The starting design was an antibody Fv modelled against a largely helical DUF342 domain-containing protein from Streptosporangiales, possibly just one domain of it. Every structure and every verdict on binding here was computed, and none was measured.

The target: MSIEDEIRQVEEDLARLRAENKDMRDQIRTMGATDQIEISAMISQSDEQLELIAELERRRDRLMEKQKEEGAH

The starting heavy chain (HC, or VH) and light chain (LC, or VL): VH: QVQLVQSGAEVKKPGASVKVSCRASGYTLTNLVISWVRQAPGQGLEWMGWIELNGTNKDYSQKLQGRVTMTTDTSTNTVYMELRTLQSDDTAVYYCARGIIFFLLSRQYLQIHVWGQGTTVTVSS VL: DVVMTQSPLSLPVTLGQPASISCRSSQSPPSILLKYYTNWFQQGPGQSPRRLIYKTSKRSSGVPDRFSGSGSGTDFTLKISRVEAEDVGVYYCMQPTPDPATFGGGTKVEIK

In silico complex, binder last:
Amino acid sequence: MSIEDEIRQVEEDLARLRAENKDMRDQIRTMGATDQIEISAMISQSDEQLELIAELERRRDRLMEKQKEEGAH
Amino acid sequence: QVQLVQSGAEVKKPGASVKVSCRASGYTLTNLVISWVRQAPGQGLEWMGWIELNGTNKDYSQKLQGRVTMTTDTSTNTVYMELRTLQSDDTAVYYCARGIIFFLLSRQYLQIHVWGQGTTVTVSS
Amino acid sequence: DVVMTQSPLSLPVTLGQPASISCRSSQSPPSILLKYYTNWFQQGPGQSPRRLIYKTSKRSSGVPDRFSGSGSGTDFTLKISRVEAEDVGVYYCMQPTPDPATFGGGTKVEIK
């Protein structure tokens, strides 16, 4: 897989995760105060999604730097 | 405080059916589910399937496919699990368990947060 | 199905001593980004299970800090740093992918 293909795959995964996280956040905003166990679980899941997004952003940045170095021709 | 309240113990003969209820407090989210897990005497836990509280999506373990049906009554936030064609090895405590399904890169993951008190089903001749 | 193999099956411990329970999955996670996010449950005598650990290492609310979870890949561990009398019961790991979700066979913790 080329560096360009790897960057594309990471960007597709980021788009998916960002959409999944937005959906989770939107659901949290519409919940009533009586579901504290479920609200806590959904907040924890949103935080996990954000951590994975940050990891993929770091991976994308590393791949983009590597592409710059190899594209010096 | 969230609790799951299950229907009472059942004694059945081989070939019969049993329908266990589980009342969940709270309200419906698209990813809020009830799982059913059973435990034969002296044995471990066996996952049977899950159903969304809104009744839209459900999935059963392949072992039980064809014998199990899960349904909801959204007006009472109650989930039912019906197991048909009972055999003696279906004797178990049946638990409902409330949780969520979440997605990471389109892959589903189950979380179980709260368990019901269990319903003993005894199948004997 | 993903088989979760627990060891030991029986774990007699002395009060105040550490305990360690192992759980191993029969299959690798589908990618390096996706983990099993293993859960741990405790079932006291005559009781329903309760969750101790989720996402491999996170303690559920109200769970004492003597409980800790760790692991990666296919190998997961639950540790109790100092066993107390109320810790008796059967401990189960679970892998949470619902095709189907699967539990370990259980580890019975007893005070000797």
């Amino acid at each position: 897989m080329s560096i360009e293909d790897e960057i594309r795959q990471v960007e597709e995964d980021l788009a998916r995760l960002r959409a999944e996280n937005k959906d989770m956040r939107d659901q949290i905003r519409t919940m009533g105060a009586t579901d504290q166990i479920e609200i806590s679980a959904m907040i924890s899941q949103s935080d996990e999604q954000l951590e994975l997004i940050a990891e993929l952003e770091r991976r994308r940045d590393r791949l983009m730097e590597k592409q710059k170095e190899e594209g010096a021709h | 405080q969230v609790q799951l309240v299950q229907s009472g113990a059942e004694v059945k003969k081989p070939g019969a059916s049993v329908k266990v209820s589980c009342r969940a407090s709270g309200y419906t989210l698209t990813n809020l589910v009830i799982s059913w897990v059973r435990q034969a005497p002296g044995q471990g836990l066996e996952w049977m399937g899950w159903i969304e509280l809104n009744g839209t999506n459900k999935d059963y373990s392949q072992k039980l496919q064809g014998r199990v049906t899960m349904t909801t009554d959204t007006s009472t936030n109650t989930v039912y699990m019906e197991l048909r064609t009972l055999q003696s090895d279906d004797t178990a405590v049946y638990y409902c368990a409330r949780g969520i399904i979440f997605f990471l890169l389109s892959r589903q993951y189950l979380q179980i947060h709260v368990w019901g008190q269990g319903t003993t089903v005894t199948v004997s001749s | 199905d993903v088989v979760m193999t627990q060891s030991p099956l029986s774990l007699p411990v002395t009060l105040g001593q550490p305990a360690s329970i192992s759980c191993r999955s029969s299959q690798s996670p589908p990618s390096i980004l996706l983990k099993y996010y293993t859960n741990w449950f405790q079932q006291g005598p005559g009781q329903s299970p309760r969750r101790l650990i989720y996402k491999t290492s996170k303690r559920s609310s109200g769970v004492p800090d003597r409980f800790s979870g760790s692991g990666s890949g296919t190998d997961f561990t639950l540790k109790i740093s100092r066993v107390e009398a109320e810790d008796v019961g059967v401990y189960y790991c679970m892998q949470p992918t619902p095709d189907p979700a699967t539990f370990g066979g259980g580890t019975k913790v007893e005070i000797k």

Numbering runs sequentially along each chain rather than by an antibody scheme, and residues without an HC or LC label belong to the target.

HC CDR3 made much of the contact. Its hydrophobic run, HC Phe102 to Leu105, lay against Asp13, Leu17, Glu20, Gln45 and Leu52, while HC Arg98 formed salt bridges with Asp35 and Glu38. Further along the target, LC Tyr37 and LC Lys55 met Glu48, and LC Leu33 rested on Leu56. Each step made substitutions in the incumbent, the best design up to that point.

The first step changed HC asparagine 31 to aspartate and HC isoleucine 100 to aspartate, and predicted binding suffered badly. HC Asn31 had only grazed Gln27 and Met42, and HC Ile100 had grazed Glu38 and Ala41. The variant had no reliable placement at all. Two new negative charges probably suited this acidic target poorly, and both were dropped.

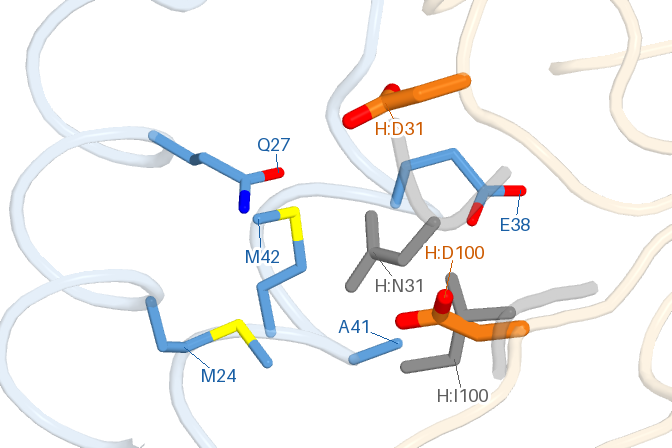
HC Asp31 and Asp100, laid onto the earlier pose near Met24, Gln27, Glu38 and Met42, with old side chains gray, new ones orange and target residues blue. Here and below, any dashes link polar atoms that lie close in one sampled model; the text counts only contacts that most of the models share.

With HC glycine 99 to serine and HC isoleucine 100 to phenylalanine, predicted binding rose. HC position 99 made no lasting contact either way, but HC Phe100 settled against Met24, Met42 and Gln45. Flexible methionines mould well around an aromatic ring, which makes the phenylalanine the likelier contributor. The pose shifted, bringing LC Ile32 onto Leu52 and Leu56 and taking LC Tyr37 off Glu48. This variant became the incumbent.

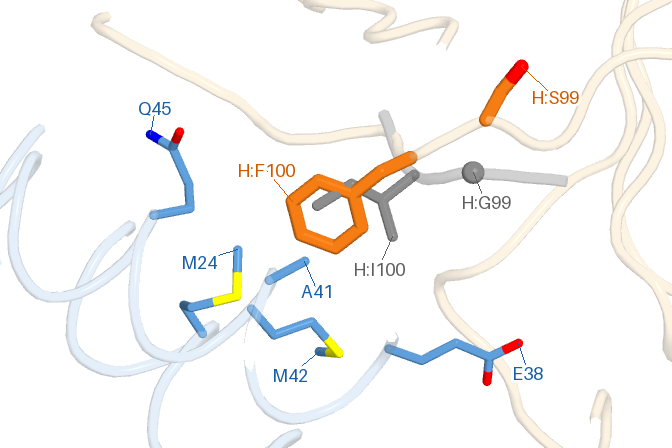
HC isoleucine 100 to phenylalanine and glycine 99 to serine, with Met24, Met42 and Gln45.

Next came HC serine 106 to glycine and HC histidine 113 to threonine, and the modelled grip was tighter than before. HC position 106 hydrogen-bonded to Glu20 through its backbone, so the bond survived losing the side chain. HC His113 had no stable contact in the incumbent, whereas the threonine touched Ile37 and hydrogen-bonded to Glu38. That may have outweighed some lost packing by HC Arg98 and Phe100. Both substitutions were kept.

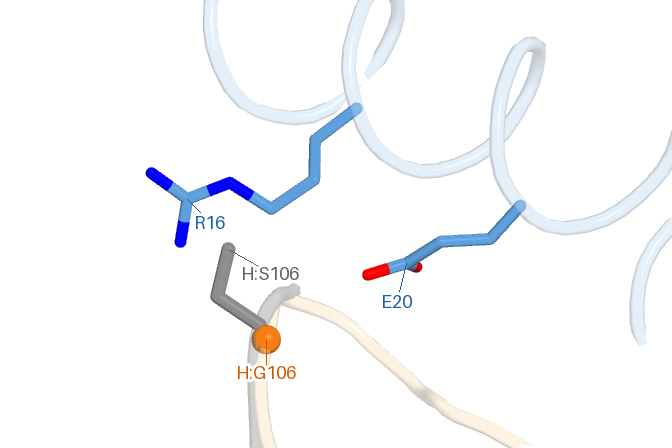
HC serine 106 to glycine, beside Arg16 and Glu20.

Changing HC phenylalanine 102 to serine and HC threonine 113 to arginine gave a design expected to bind far worse than the incumbent. The serine hydrogen-bonded to Gln45 but gave up the ring's contact with Met24. The arginine lost Ile37 and Glu38 and merely brushed Ala41, showing that a positive charge need not find a partner even on an acidic surface. The pose moved, and the pair was discarded.

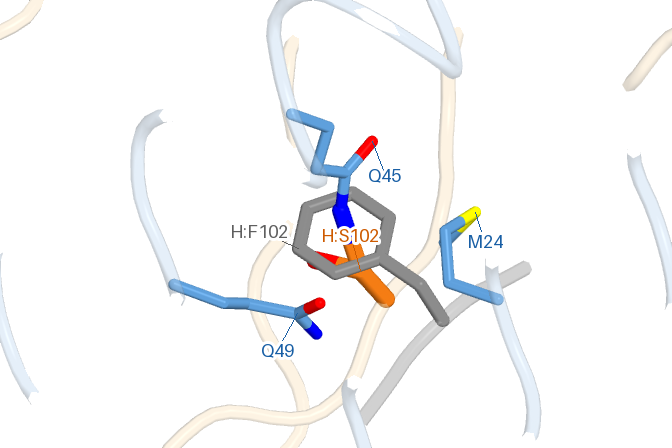
HC phenylalanine 102 to serine, with Met24, Gln45 and Gln49.

Carrying HC leucine 104 to glutamine and HC leucine 105 to glutamate, the binder was predicted to underperform the incumbent by a wide margin. HC Leu104 had lain against Gln49, and HC Leu105 against Asp13, Arg16 and Leu17. No dependable pose remained. The likely cost was replacing a hydrophobic loop tip with polar groups, one of them an acid near Asp13 and Glu20. Both leucines stayed.

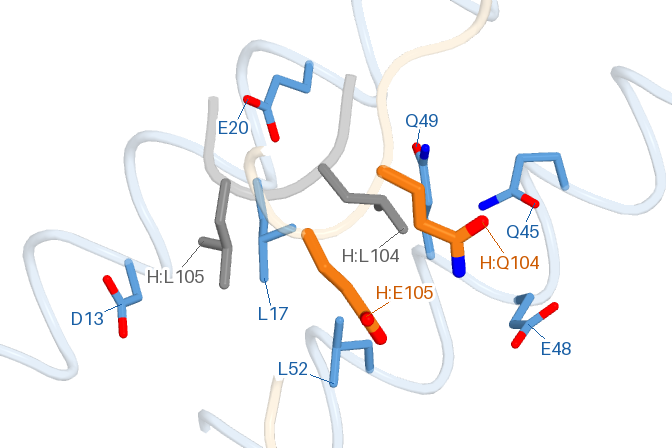
HC Gln104 and Glu105 laid onto the earlier pose, with Asp13, Leu17, Glu20, Gln49 and Leu52.

Introducing LC proline 29 to leucine and LC lysine 55 to leucine led to tighter predicted binding. LC position 29 had no steady contact before or after. LC Lys55 had hydrogen-bonded to Ser44 and formed a salt bridge with Glu48, while the leucine simply leaned on Glu48. Elsewhere, HC Phe100 regained Met24, HC Arg98 packed against Glu38 again and LC Ile32 met Leu52. Local contacts do not explain the gain, though better overall seating might. The pair was carried forward.

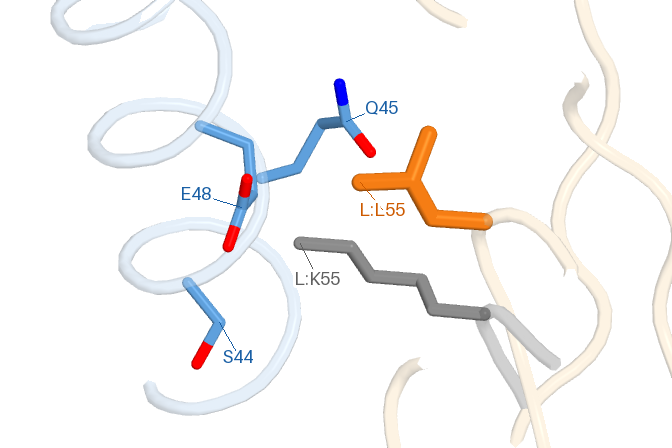
LC lysine 55 to leucine, with Ser44, Gln45 and Glu48.

After HC glycine 26 to asparagine and HC tyrosine 27 to phenylalanine, computed binding was essentially unaffected. The asparagine, like the glycine, only skimmed the target loop around Thr34, and the ring at HC position 27 traded Thr34 for Asp35. This edge of the interface seemed tolerant, and the incumbent stood.

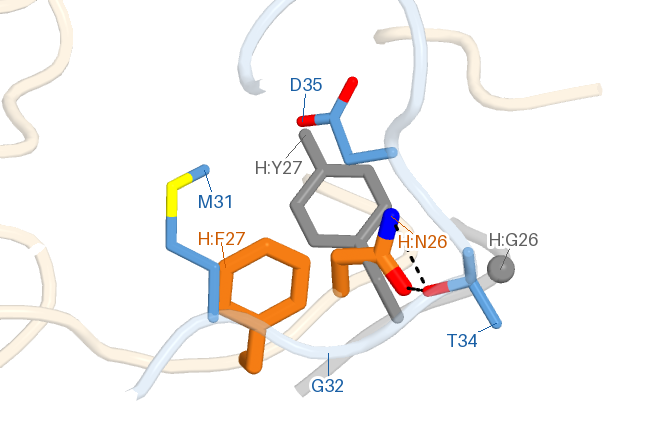
HC tyrosine 27 to phenylalanine and glycine 26 to asparagine near Thr34 and Asp35, with the old binder laid onto the new pose.

Given LC lysine 35 to arginine and LC leucine 55 to alanine, predicted binding rose. LC Lys35 had only rested on Leu52. The arginine kept that contact and formed salt bridges with Glu48, Glu51 and Glu55, a cluster well suited to its broad guanidinium group. LC Ala55 still touched Glu48, LC Tyr37 recovered its hydrogen bond there, and LC Lys58 moved its salt bridge from Glu48 to Glu51. The arginine is the more obvious explanation, though the smaller alanine may have made room. Both joined the incumbent.

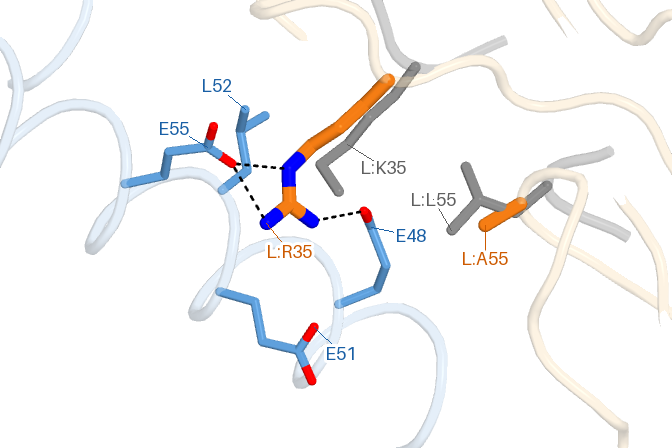
LC lysine 35 to arginine and leucine 55 to alanine, with Glu48, Glu51, Leu52 and Glu55.

With HC leucine 105 to serine and HC threonine 113 to serine, the modelled grip was far looser, and the pair was rejected. The leucine had covered Asp13, Arg16 and Leu17, and the threonine had bonded to Glu38, but the variant found no convincing pose. Serine retains threonine's hydroxyl, so suspicion falls mainly on HC position 105, where a polar replacement had again accompanied a collapse.

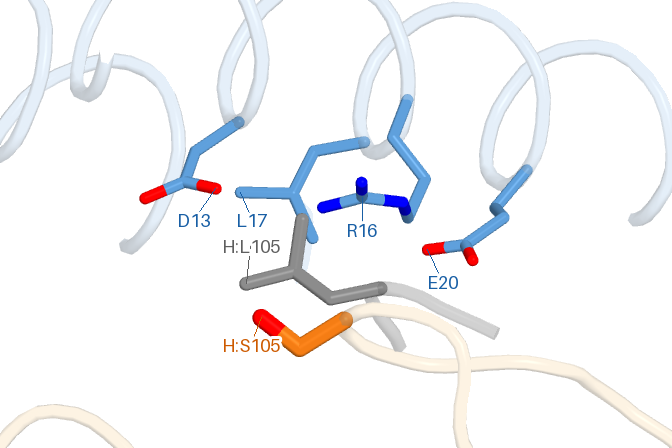
HC leucine 105 to serine, with Asp13, Arg16, Leu17 and Glu20.

The combination of HC threonine 28 to isoleucine and HC threonine 30 to lysine was expected to bind about as well as the incumbent. HC Thr28 had no regular partner, and HC Thr30 only brushed Met31 and Gly32. Neither replacement engaged the target, and HC Tyr27 slipped off Asp35. There was apparently little here to gain or lose, and neither was adopted.

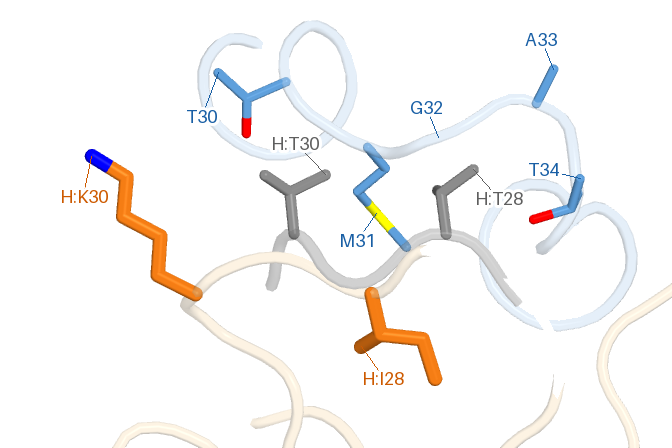
HC threonine 28 to isoleucine and threonine 30 to lysine, near target residues Thr30 to Thr34.

With HC threonine 30 to alanine and HC serine 99 to phenylalanine, the binder was predicted to underperform the incumbent. The old residues had made only faint contacts, and the new ones made no steady ones. However, HC Phe102 lost Met24, and HC Leu104 moved from Leu17 and Gln49 to Leu52. A bulky ring at the base of CDR3 may have disturbed the loop indirectly. The variant was set aside.

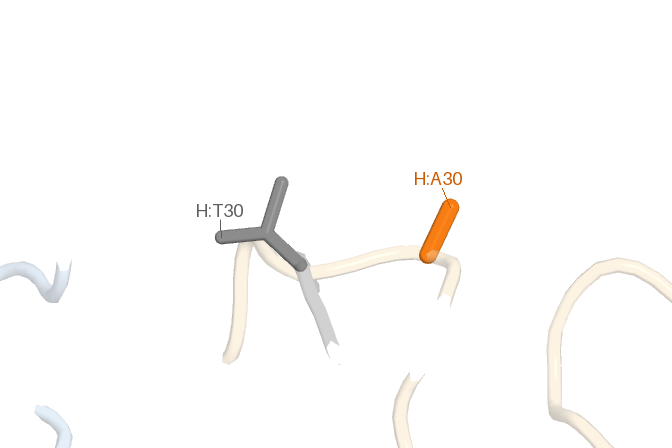
HC threonine 30 to alanine, with the old binder laid onto the new pose and no target residue close enough to draw.

Introducing HC phenylalanine 102 to isoleucine and LC tyrosine 37 to serine gave much looser predicted binding. The isoleucine still reached Met24 and Gln45, but the short serine lost both the tyrosine's packing and its hydrogen bond to Glu48. LC Leu33 also left Leu52 and Glu55. That points toward the tyrosine, although the isoleucine cannot be cleared. Neither was kept.

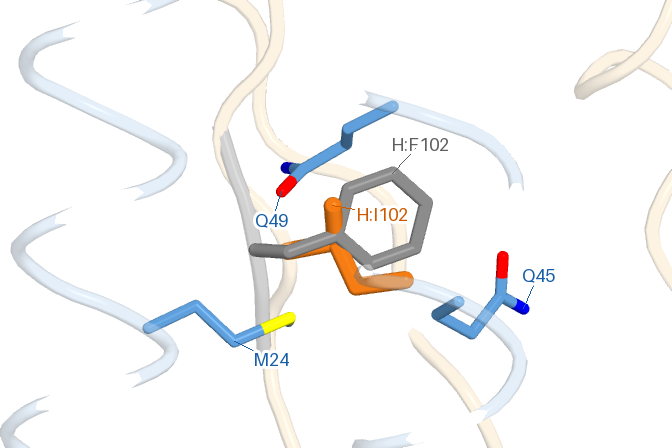
HC phenylalanine 102 to isoleucine, with Met24, Gln45 and Gln49.

When HC phenylalanine 100 to leucine was paired with LC tyrosine 37 to phenylalanine, computed binding suffered heavily. HC Phe100 had by now spanned Met24, Glu38, Ala41, Met42 and Gln45, whereas leucine reached only the methionines. LC Phe37 still lay against Glu48 but had no hydroxyl to bond with it. Either loss could have mattered, and the incumbent stayed.

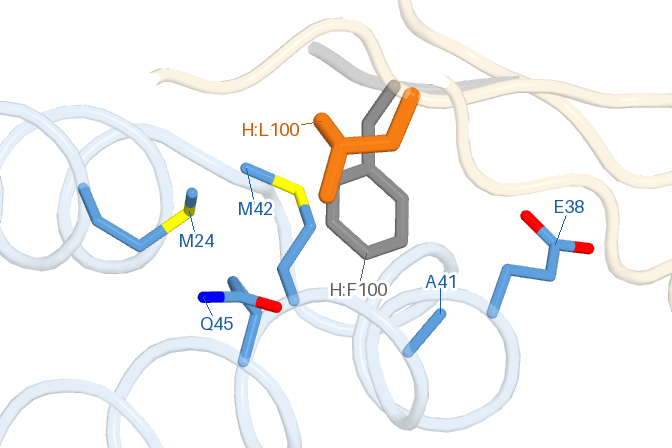
HC phenylalanine 100 to leucine, with Met24, Glu38, Ala41, Met42 and Gln45.

Given HC glutamate 52 to asparagine and LC leucine 33 to phenylalanine, predicted binding dropped. HC position 52 had no steady contact in either form. LC Leu33 had fitted against Leu52, Glu55 and Leu56, while the larger ring gave up Leu52 and reached Arg59. LC Arg35 also lost its salt bridge to Glu55, so the extra bulk perhaps unsettled its neighbour. The pair was not retained.

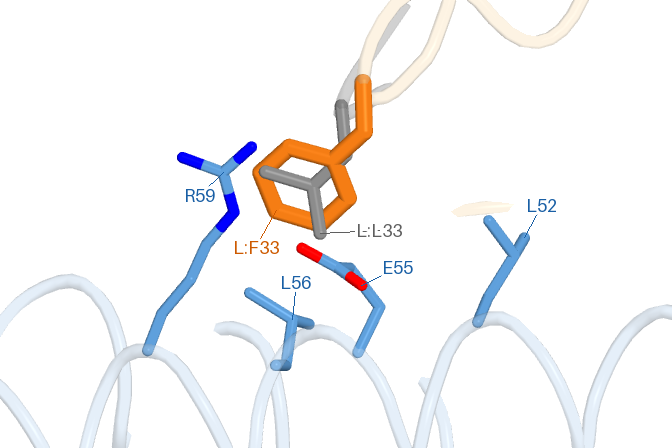
LC leucine 33 to phenylalanine, with Leu52, Glu55, Leu56 and Arg59.

With HC phenylalanine 100 to arginine and HC glycine 106 to leucine, the modelled grip was much looser. The arginine gained a salt bridge to Glu38 and a hydrogen bond to Gln27, but of the ring's packing partners it kept only Met42. The leucine preserved the backbone bond to Glu20 and added contact with Arg16. Polar bonds were probably poor compensation for leaving the methionine patch less covered, and this variant was dropped too.

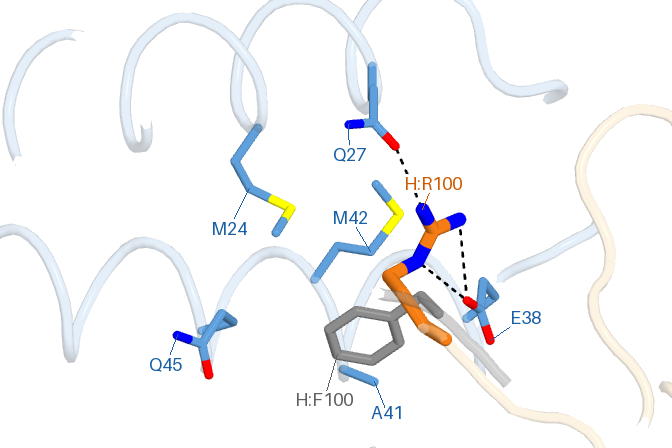
HC phenylalanine 100 to arginine, with Met24, Gln27, Glu38, Met42 and Gln45.

The best design overall was the incumbent from the eighth step, carrying HC Ser99, Phe100, Gly106 and Thr113 with LC Leu29, Arg35 and Ala55. It was predicted to bind far better than the start, with a confidently modelled interface.

Its sequence: VH: QVQLVQSGAEVKKPGASVKVSCRASGYTLTNLVISWVRQAPGQGLEWMGWIELNGTNKDYSQKLQGRVTMTTDTSTNTVYMELRTLQSDDTAVYYCARSFIFFLLGRQYLQITVWGQGTTVTVSS VL: DVVMTQSPLSLPVTLGQPASISCRSSQSLPSILLRYYTNWFQQGPGQSPRRLIYATSKRSSGVPDRFSGSGSGTDFTLKISRVEAEDVGVYYCMQPTPDPATFGGGTKVEIK

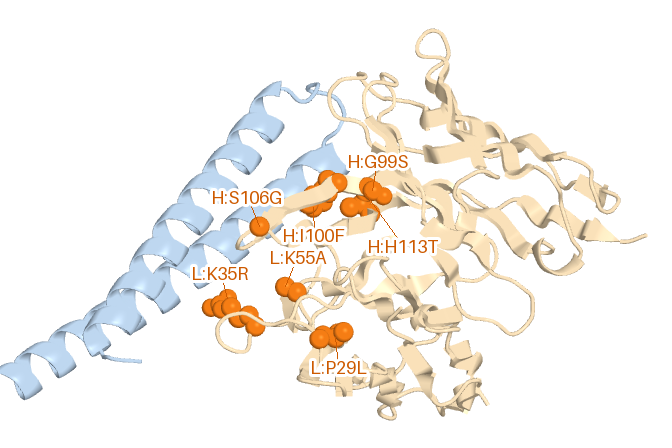
The whole final complex, with the target pale blue, the binder pale orange and side chains that differ from the start as orange spheres.

Because substitutions came in pairs, what this target wants from each position remains an inference. The predictions favor a hydrophobic HC CDR3, with phenylalanines at HC 100 and 102 over Met24, Met42 and Gln45, and leucines at HC 104 and 105 against Leu17. Small residues suit the flanks: serine at HC 99, glycine at HC 106, whose backbone meets Glu20, and threonine at HC 113, which joins HC Arg98 at Glu38. On the other chain, they favor arginine at LC 35 among the glutamates, tyrosine at LC 37 bonding to Glu48, leucine at LC 33 against Leu52 and Leu56, and just an alanine at LC 55.

The predictions argue against adding acids at the interface, making the CDR3 tip polar, trading aromatic packing for a salt bridge, or adding bulk at HC 99 or LC 33. The edge of HC CDR1 appeared to offer little to gain.